Fitting a minibinder to a helical face of TsaB

A binding site that mixes oily and charged side chains poses two problems at once. Its nonpolar surface must be covered closely enough to exclude water, while any charge covered along with it needs a partner to replace the water it loses. The site here, on the tRNA (adenosine(37)-N6)-threonylcarbamoyltransferase complex dimerization subunit type 1, TsaB, from Simkania, was of this kind. Every structure and every effect on binding described below is a model's prediction, plausible but not measured.

The target sequence was: MIETSGDKNFVLLSNGNELTQEALPTREQRDYLLTAIDRLLENSELELSDLDFIAVGNGPGSFTGTRIGVLTAKTLSFAKKLPLIPFCSFLAYMPLEKAPFLLLVDAKSHGYYLYDGEKVQLQKKDSTEIPTNIPLYSPHPTLLHVETKKADLNLPFLLNHLEQAFAAGEVSFHDTVKVSYLVYQ

The starting binder, of 67 residues, was: SDESLSFDDAGEKFYEEMGKVSDEELFNYLYKILKEEAGEEFSDEEIEEKAKEFLEYMKKLYKFINN

Structure prediction before any mutation:
């Protein structure tokens, strides 16, 4: 699994029983991504061809970071004939609460990204249509004008989602995965 | 599509074309795509820098895959 769209970038390897991960620097993730993949595979005594699938965050997020992640995943998928599972990068920050919620992410001059766990919407900052009757979360509360709770990485949720998608045969291949272009960063 | 391929296709195209076309041809392809996708967000100089960085990364990725 590759997520390079945001401020918290990482690579994960799961073998069904164990999860291993490497955090990537916020900058220069392109310099460390392949090394991290190689190290995770070596430590688990696996090769790329041993993988069942590759999962990748397809944004929204950083222009360069998202593209590095998707480019890497699609090229590996093509070269090694591995299924792909794309995921919305905001899925990594699902709140622990199961009640209705809204995840807010700063989209700079474009406004806010709003994520309800299924769909991403873009809303202009001068809009007053942000609900106040449900919990509001953000990965970066200090970057927003709207008061929100901190959303931390929820890797157990993300991994369970990916495993369910794979078990259901909800996979793509290299030619169908696309970067989300809702907002440039 | 027309003449415009998105960045989404670049990895597969690059993997197939490595060693068959010049680095200059691959750079021009990357520059054109990035300019079209982000020309309003970044200067021409920034787009040029990004295209060089992606080209260098794609070369590393090719080596990584082929050992």
């Amino acid at each position: 699994m590759i997520e390079t769209s945001g401020d918290k970038n990482f690579v994960l390897l799961s073998n069904g029983n164990e999860l291993t991960q490497e955090a990537l620097p916020t900058r220069e993730q392109r310099d460390y991504l392949l090394t991290a993949i190689d190290r995770l595979l070596e430590n688990s005594e696996l090769e790329l061809s041993d993988l069942d699938f590759i999962a990748v965050g397809n944004g929204p997020g950083s222009f360069t970071g998202t593209r590095i992640g998707v480019l890497t995943a699609k090229t590996l998928s093509f070269a090694k004939k591995l299924p792909l599972i794309p995921f919305c990068s905001f899925l990594a920050y699902m709140p622990l609460e199961k009640a209705p919620f809204l995840l807010l992410v700063d989209a700079k001059s474009h406004g806010y990204y709003l994520y309800d766990g299924e769909k991403v919407q873009l809303q202009k900052k001068d809009s007053t249509e942000i609900p106040t009757n449900i919990p509001l979360y953000s990965p970066h509360p200090t970057l927003l004008h709207v008061e929100t709770k901190k959303a931390d990485l929820n890797l157990p949720f993300l991994l369970n989602h990916l495993e369910q998608a794979f078990a259901a045969g909800e996979v793509s291949f290299h030619d169908t995965v696309k970067v989300s272009y809702l907002v440039y960063q | 599509s027309d003449e415009s391929l998105s960045f989404d296709d670049a990895g597969e195209k690059f993997y197939e074309e490595m060693g068959k076309v010049s680095d200059e041809e691959l750079f021009n392809y990357l520059y054109k795509i990035l300019k079209e996708e982000a020309g309003e967000e970044f200067s021409d100089e920034e787009i040029e820098e990004k295209a060089k960085e992606f080209l260098e990364y794609m070369k590393k990725l090719y080596k990584f895959i082929n050992n």

The binder's third helix lay along a nonpolar stretch formed by the target's L34, I68, L71 and L76. Its second helix approached the target's F63, and its first lay near the target's R67, K74 and F78. Each trial was made from, and compared with, the best design so far, called the parent.

The first trial combined F7→V in the first helix with F42→Y in the loop after the second, and computed binding went up. Valine kept the phenylalanine's contact with the target's R67 but no longer reached L71, while tyrosine continued to rest on the target's F63. The binder's D8 traded a backbone hydrogen bond to the target's K74 for a salt bridge with it. The smaller side chain may have let the helix settle differently, though neither substitution was tested alone. Both were carried forward.

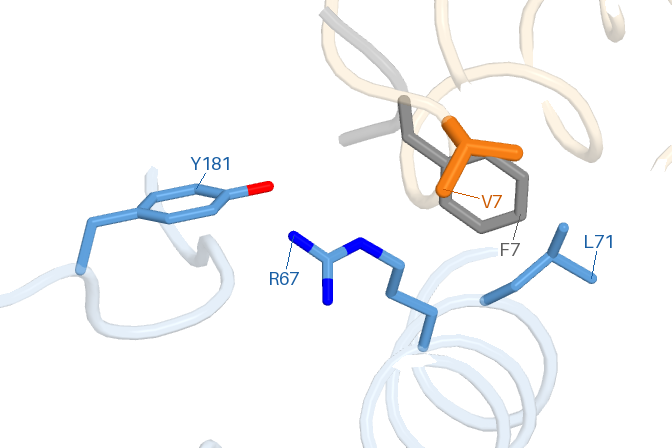
F7→V beside the target's R67, L71 and Y181, with the old side chain gray, the new one orange and target residues blue, as in all the close-ups. Here and below, any dashes link polar atoms that lie close in one sampled model; some don't hold up in repeat predictions, and the text doesn't count them.

With F54→W and Y62→S, both in the third helix, computed binding went down sharply, and the model could not place the binder reliably. F54 had fitted among the target's T64, R67, I68 and L71, whereas Y62 had only grazed T75. Tryptophan may have been too large for so enclosed a position, but losing the tyrosine could also have weakened the binder's own fold.

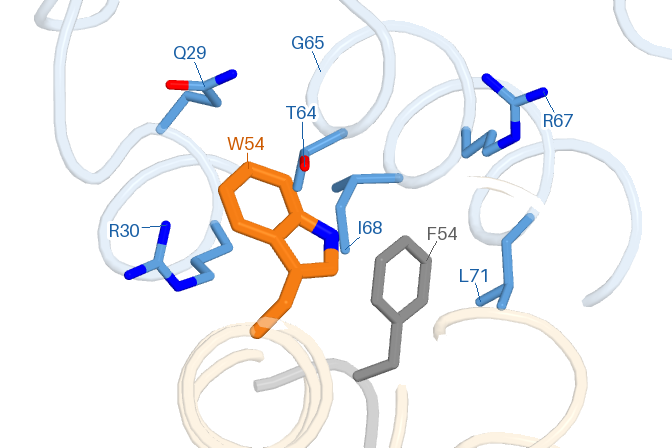
F54→W, laid onto the parent's pose, among the target's T64, R67, I68 and L71.

E12→D in the first helix and L61→N in the third sent computed binding far down and left the complex without a dependable structure. E12 had leaned on the target's F78 and hydrogen-bonded to H174, and aspartate has a shorter reach. L61 had covered the target's L34, T72 and T75, where a polar amide would presumably be a poor replacement for leucine.

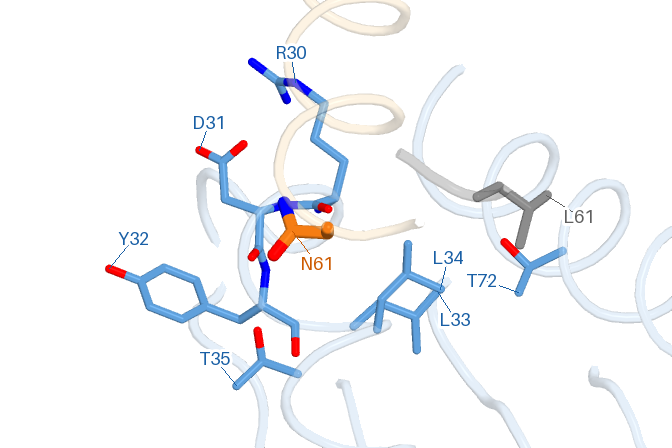
L61→N, laid onto the parent's pose, near the target's L34 and T72.

The next trial paired E41→Q in the second helix with Y42→W, and computed binding went down. Residue 41 gave up its hydrogen bond to the target's H110 and lay against Q185 instead. Tryptophan still touched the target's F63, but the binder's K50 no longer did, and its D8 lost a hydrogen bond to the backbone of the target's V179. The larger ring may have displaced its neighbors.

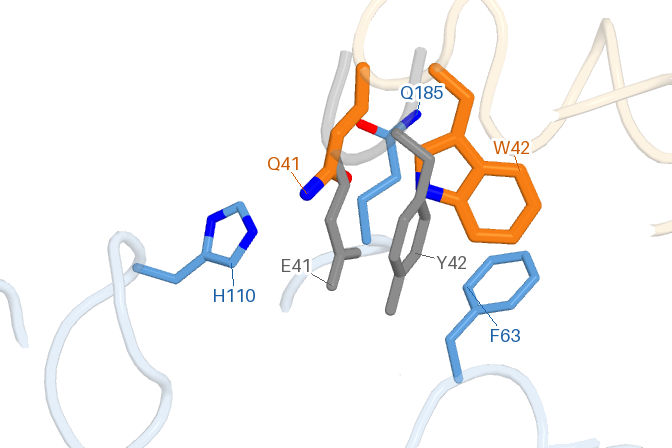
E41→Q and Y42→W with the target's F63, H110 and Q185.

A38→L in the second helix, together with Y42→L, lowered computed binding. Leucine at 38 met the target's F63 as alanine had, but leucine at 42 made no lasting contact, and the binder's K50 again came away from F63. Phenylalanine, tyrosine and tryptophan at 42 had all reached that ring, which suggested that an aromatic side chain was needed to span the gap.

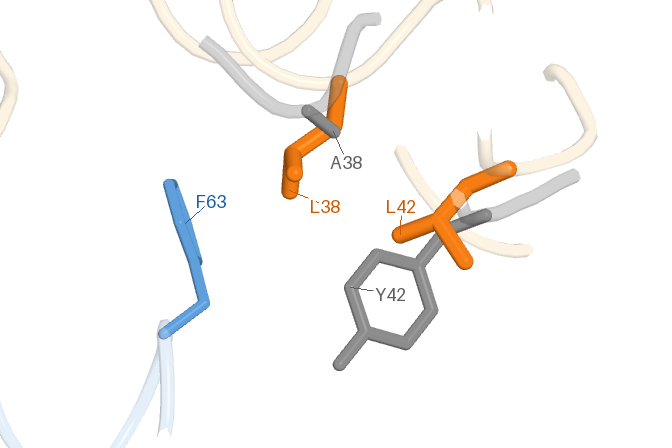
A38→L and Y42→L beside the target's F63.

When E12→Q was combined with L61→Q, computed binding dropped steeply and no binding arrangement could be trusted. Glutamine preserved the length of E12, near the target's F78 and H174, while removing its charge. At 61 it brought an amide to the target's L34, T72 and T75, as asparagine had. The cost of burying a polar group there could explain both results, although position 12 had changed each time too.

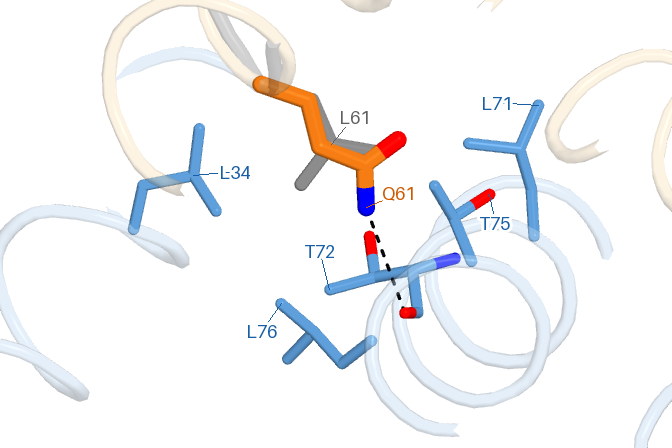
L61→Q among the target's L34, L71, T72, T75 and L76.

V7→W, with M58→F in the third helix, left computed binding about level. Tryptophan reached the target's L71 and hydrogen-bonded to the backbone of R67, whereas phenylalanine at 58 merely brushed the L71 that methionine had pressed against. The binder's D8 lost its salt bridge to the target's K74 and returned to the arrangement seen with F7. Gains and losses may have canceled, and the parent was retained.

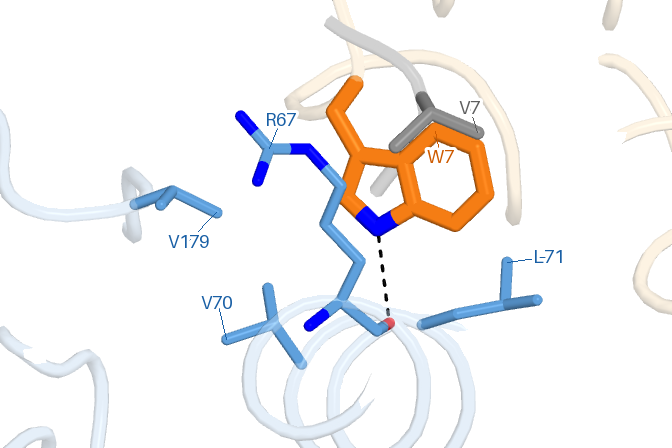
V7→W near the target's R67, V70, L71 and V179.

Computed binding went up with D8→E in the first helix and E53→L in the third. The longer glutamate kept the hydrogen bond to the backbone of the target's V179, added contact with L71 and formed a salt bridge with R67, while the binder's E12 took over aspartate's pairing with the target's K74. Residue 53 surrendered a salt bridge to the target's R30, but leucine stayed against that arginine and also covered T64 and I68. Covering nonpolar surface was plausibly worth more there than an exposed ion pair. This design became the parent.

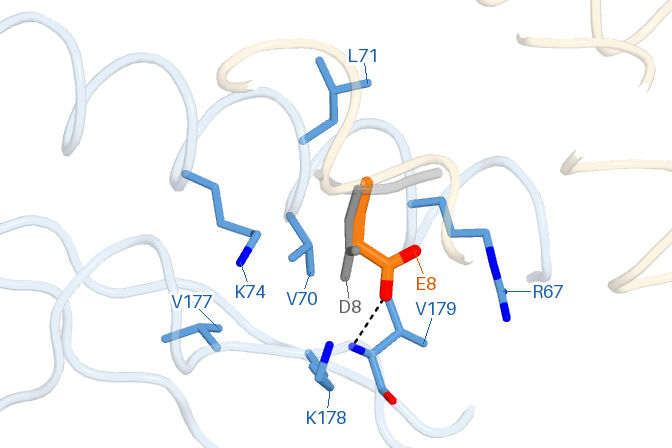
D8→E among the target's R67, V70, L71, K74 and V179.

D9→L and E12→Q, both in the first helix, brought computed binding down. Both acids had formed salt bridges with the target's K74. Leucine could only lie against the lysine, and glutamine lost the ion pair while keeping its hydrogen bond to the target's H174. Leaving K74 without either partner was a likely cost. Because this complex held together with Q12, the earlier collapse with E12→Q and L61→Q pointed more toward position 61.

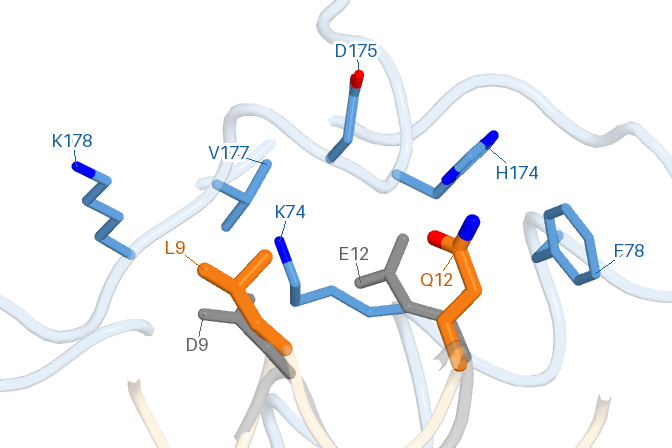
D9→L and E12→Q near the target's K74, F78 and H174.

E8→R with F54→L produced a large fall in computed binding. Arginine put a positive charge near the target's R67 and K74, and of glutamate's contacts it kept only a touch on K74. Leucine at 54 reached only the target's I68, leaving T64, R67 and L71, and the binder's neighboring L53 lost T64 and I68. Charge repulsion and an underfilled center probably both contributed.

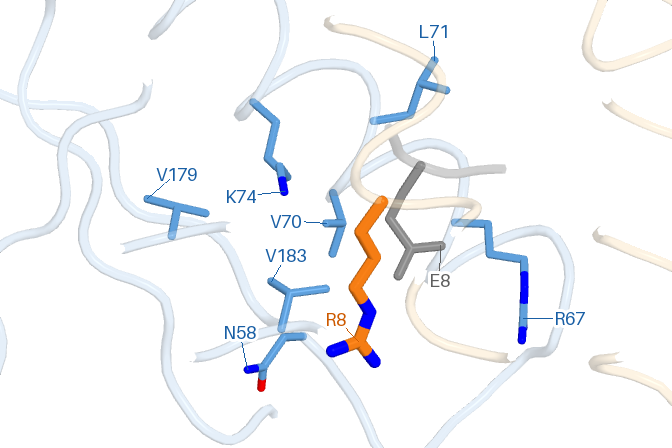
E8→R near the target's R67, V70, K74 and V179.

After A38→F and K60→H, computed binding went far down, with no credible placement of the binder. A38 had sat against the target's F63, possibly with too little room for a second ring, and leucine there had also been part of a weaker design. K60, in the third helix, had formed a salt bridge with the target's D31, which the shorter, mostly neutral histidine would struggle to keep.

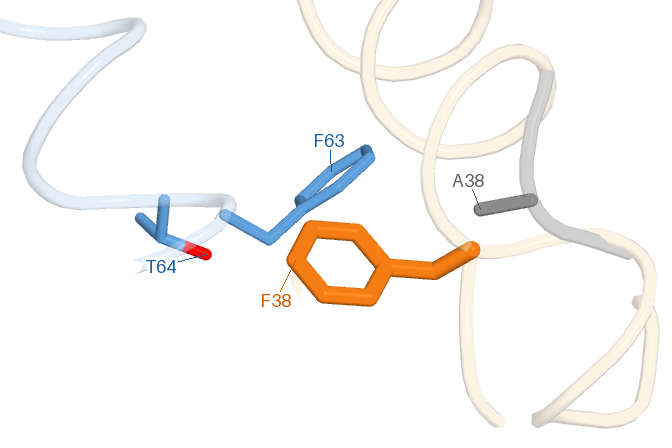
A38→F, laid onto the parent's pose, beside the target's F63 and T64.

The pair Y57→F and L61→I, both in the third helix, reduced computed binding. Phenylalanine kept the tyrosine's contacts with the target's R30, L34, I68 and L71 but lacked the hydroxyl that had bonded to T72. Isoleucine retained all of leucine's partners and added the target's L71, while the binder's F54 lost that residue. The missing hydrogen bond was a likely cause, though isoleucine's different branching may also have disturbed the fit.

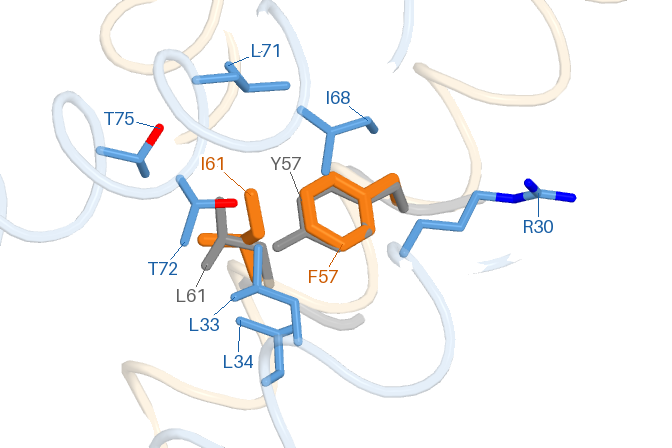
Y57→F and L61→I among the target's R30, L34, I68, L71, T72 and T75.

With E8→Q and F54→K, computed binding went down by a wide margin. Glutamine lost the salt bridge to the target's R67 and the hydrogen bond to V179, bonding to Y181 instead. Lysine scarcely reached the target's R30, I68 and L71, and brought a charge to a position that phenylalanine had filled with hydrocarbon. Larger, smaller and charged replacements for F54 had now all accompanied large losses, each alongside another substitution.

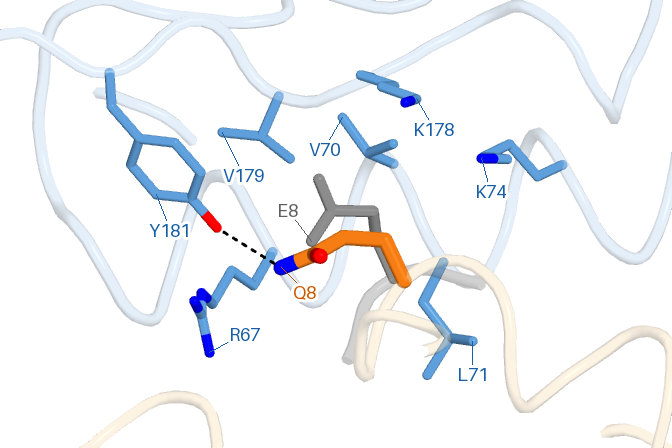
E8→Q near the target's R67, V70, V179 and Y181.

E12→V, along with E49→Q in the third helix, raised computed binding. Valine gave up the salt bridge to the target's K74 and the hydrogen bond to H174, yet nestled against both residues and F78. The binder's D9 still paired with K74, so the second acid was apparently dispensable, and a compact nonpolar group may have suited F78 better. Residue 49 had no persistent target contact before or after, so contacts could not explain any share it had in the gain. Both substitutions were kept.

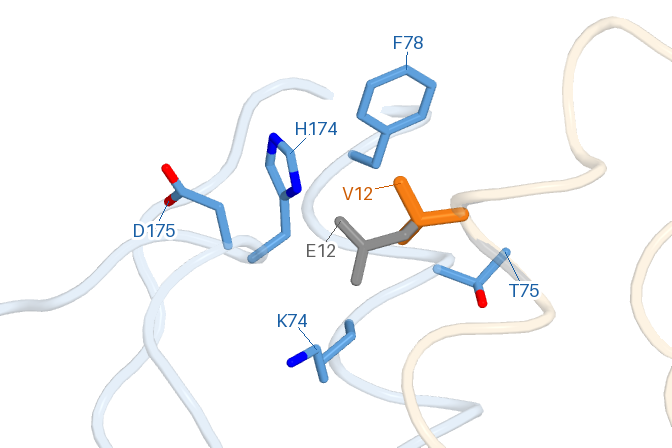
E12→V beside the target's K74, F78 and H174.

D9→Q with L53→D moved computed binding down. Glutamine reduced the salt bridge with the target's K74 to a neutral hydrogen bond. Aspartate restored an ion pair with the target's R30, like that of the original E53, but uncovered T64 and I68. The result was consistent with a preference for an acid at 9 and a nonpolar side chain at 53.

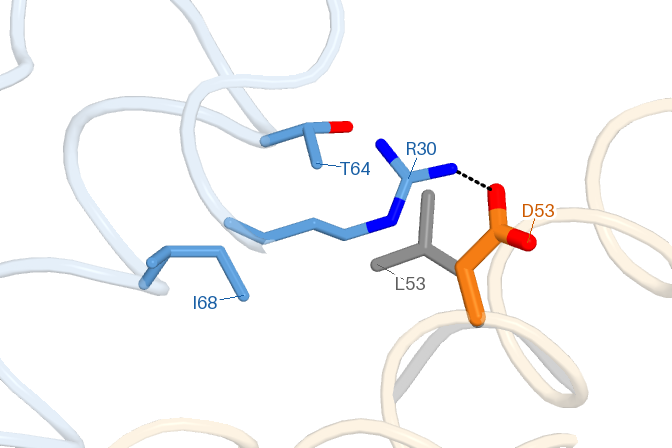
L53→D near the target's R30, T64 and I68.

The best design overall therefore carried F7→V, D8→E, E12→V, F42→Y, E49→Q and E53→L. Its computed binding was far above that of the start, and its interface was predicted with confidence.

Its sequence was: SDESLSVEDAGVKFYEEMGKVSDEELFNYLYKILKEEAGEEYSDEEIEQKAKLFLEYMKKLYKFINN

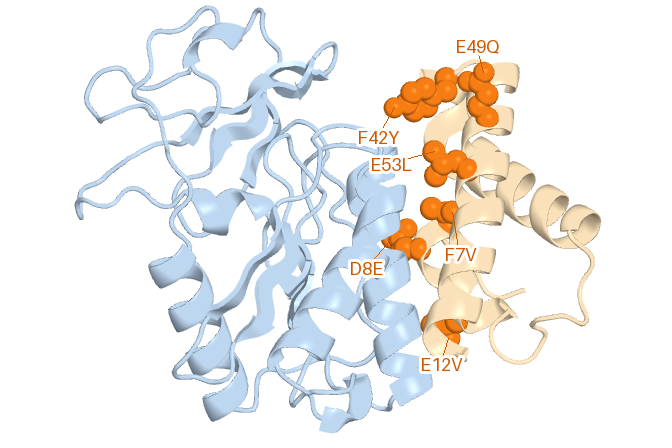
The whole final complex, with the target pale blue, the binder pale orange and the side chains that differ from the start as orange spheres.

Because substitutions came in pairs, the preferences at single positions remained inferences. The predictions favored a third helix that covered the target's nonpolar stretch, with leucines at binder positions 53 and 61, phenylalanine at 54 and a tyrosine at 57 bonded to the target's T72. The binder's F64 and I65 extended this cover to the target's L76 but were never varied. Around the target's F63, the favored arrangement was a small residue at binder position 38 and a tyrosine at 42, and compact valines served at 7 and 12.

Polar groups were favored where they had a partner: the binder's E8 with the backbone of the target's V179, D9 with K74, E41 with H110 and K60 with D31. The predictions argued against amides at 61, a change of size or charge at 54, bulk at 38, an acid at 53, and neutralizing the acids at 8 and 9 or reversing the charge at 8.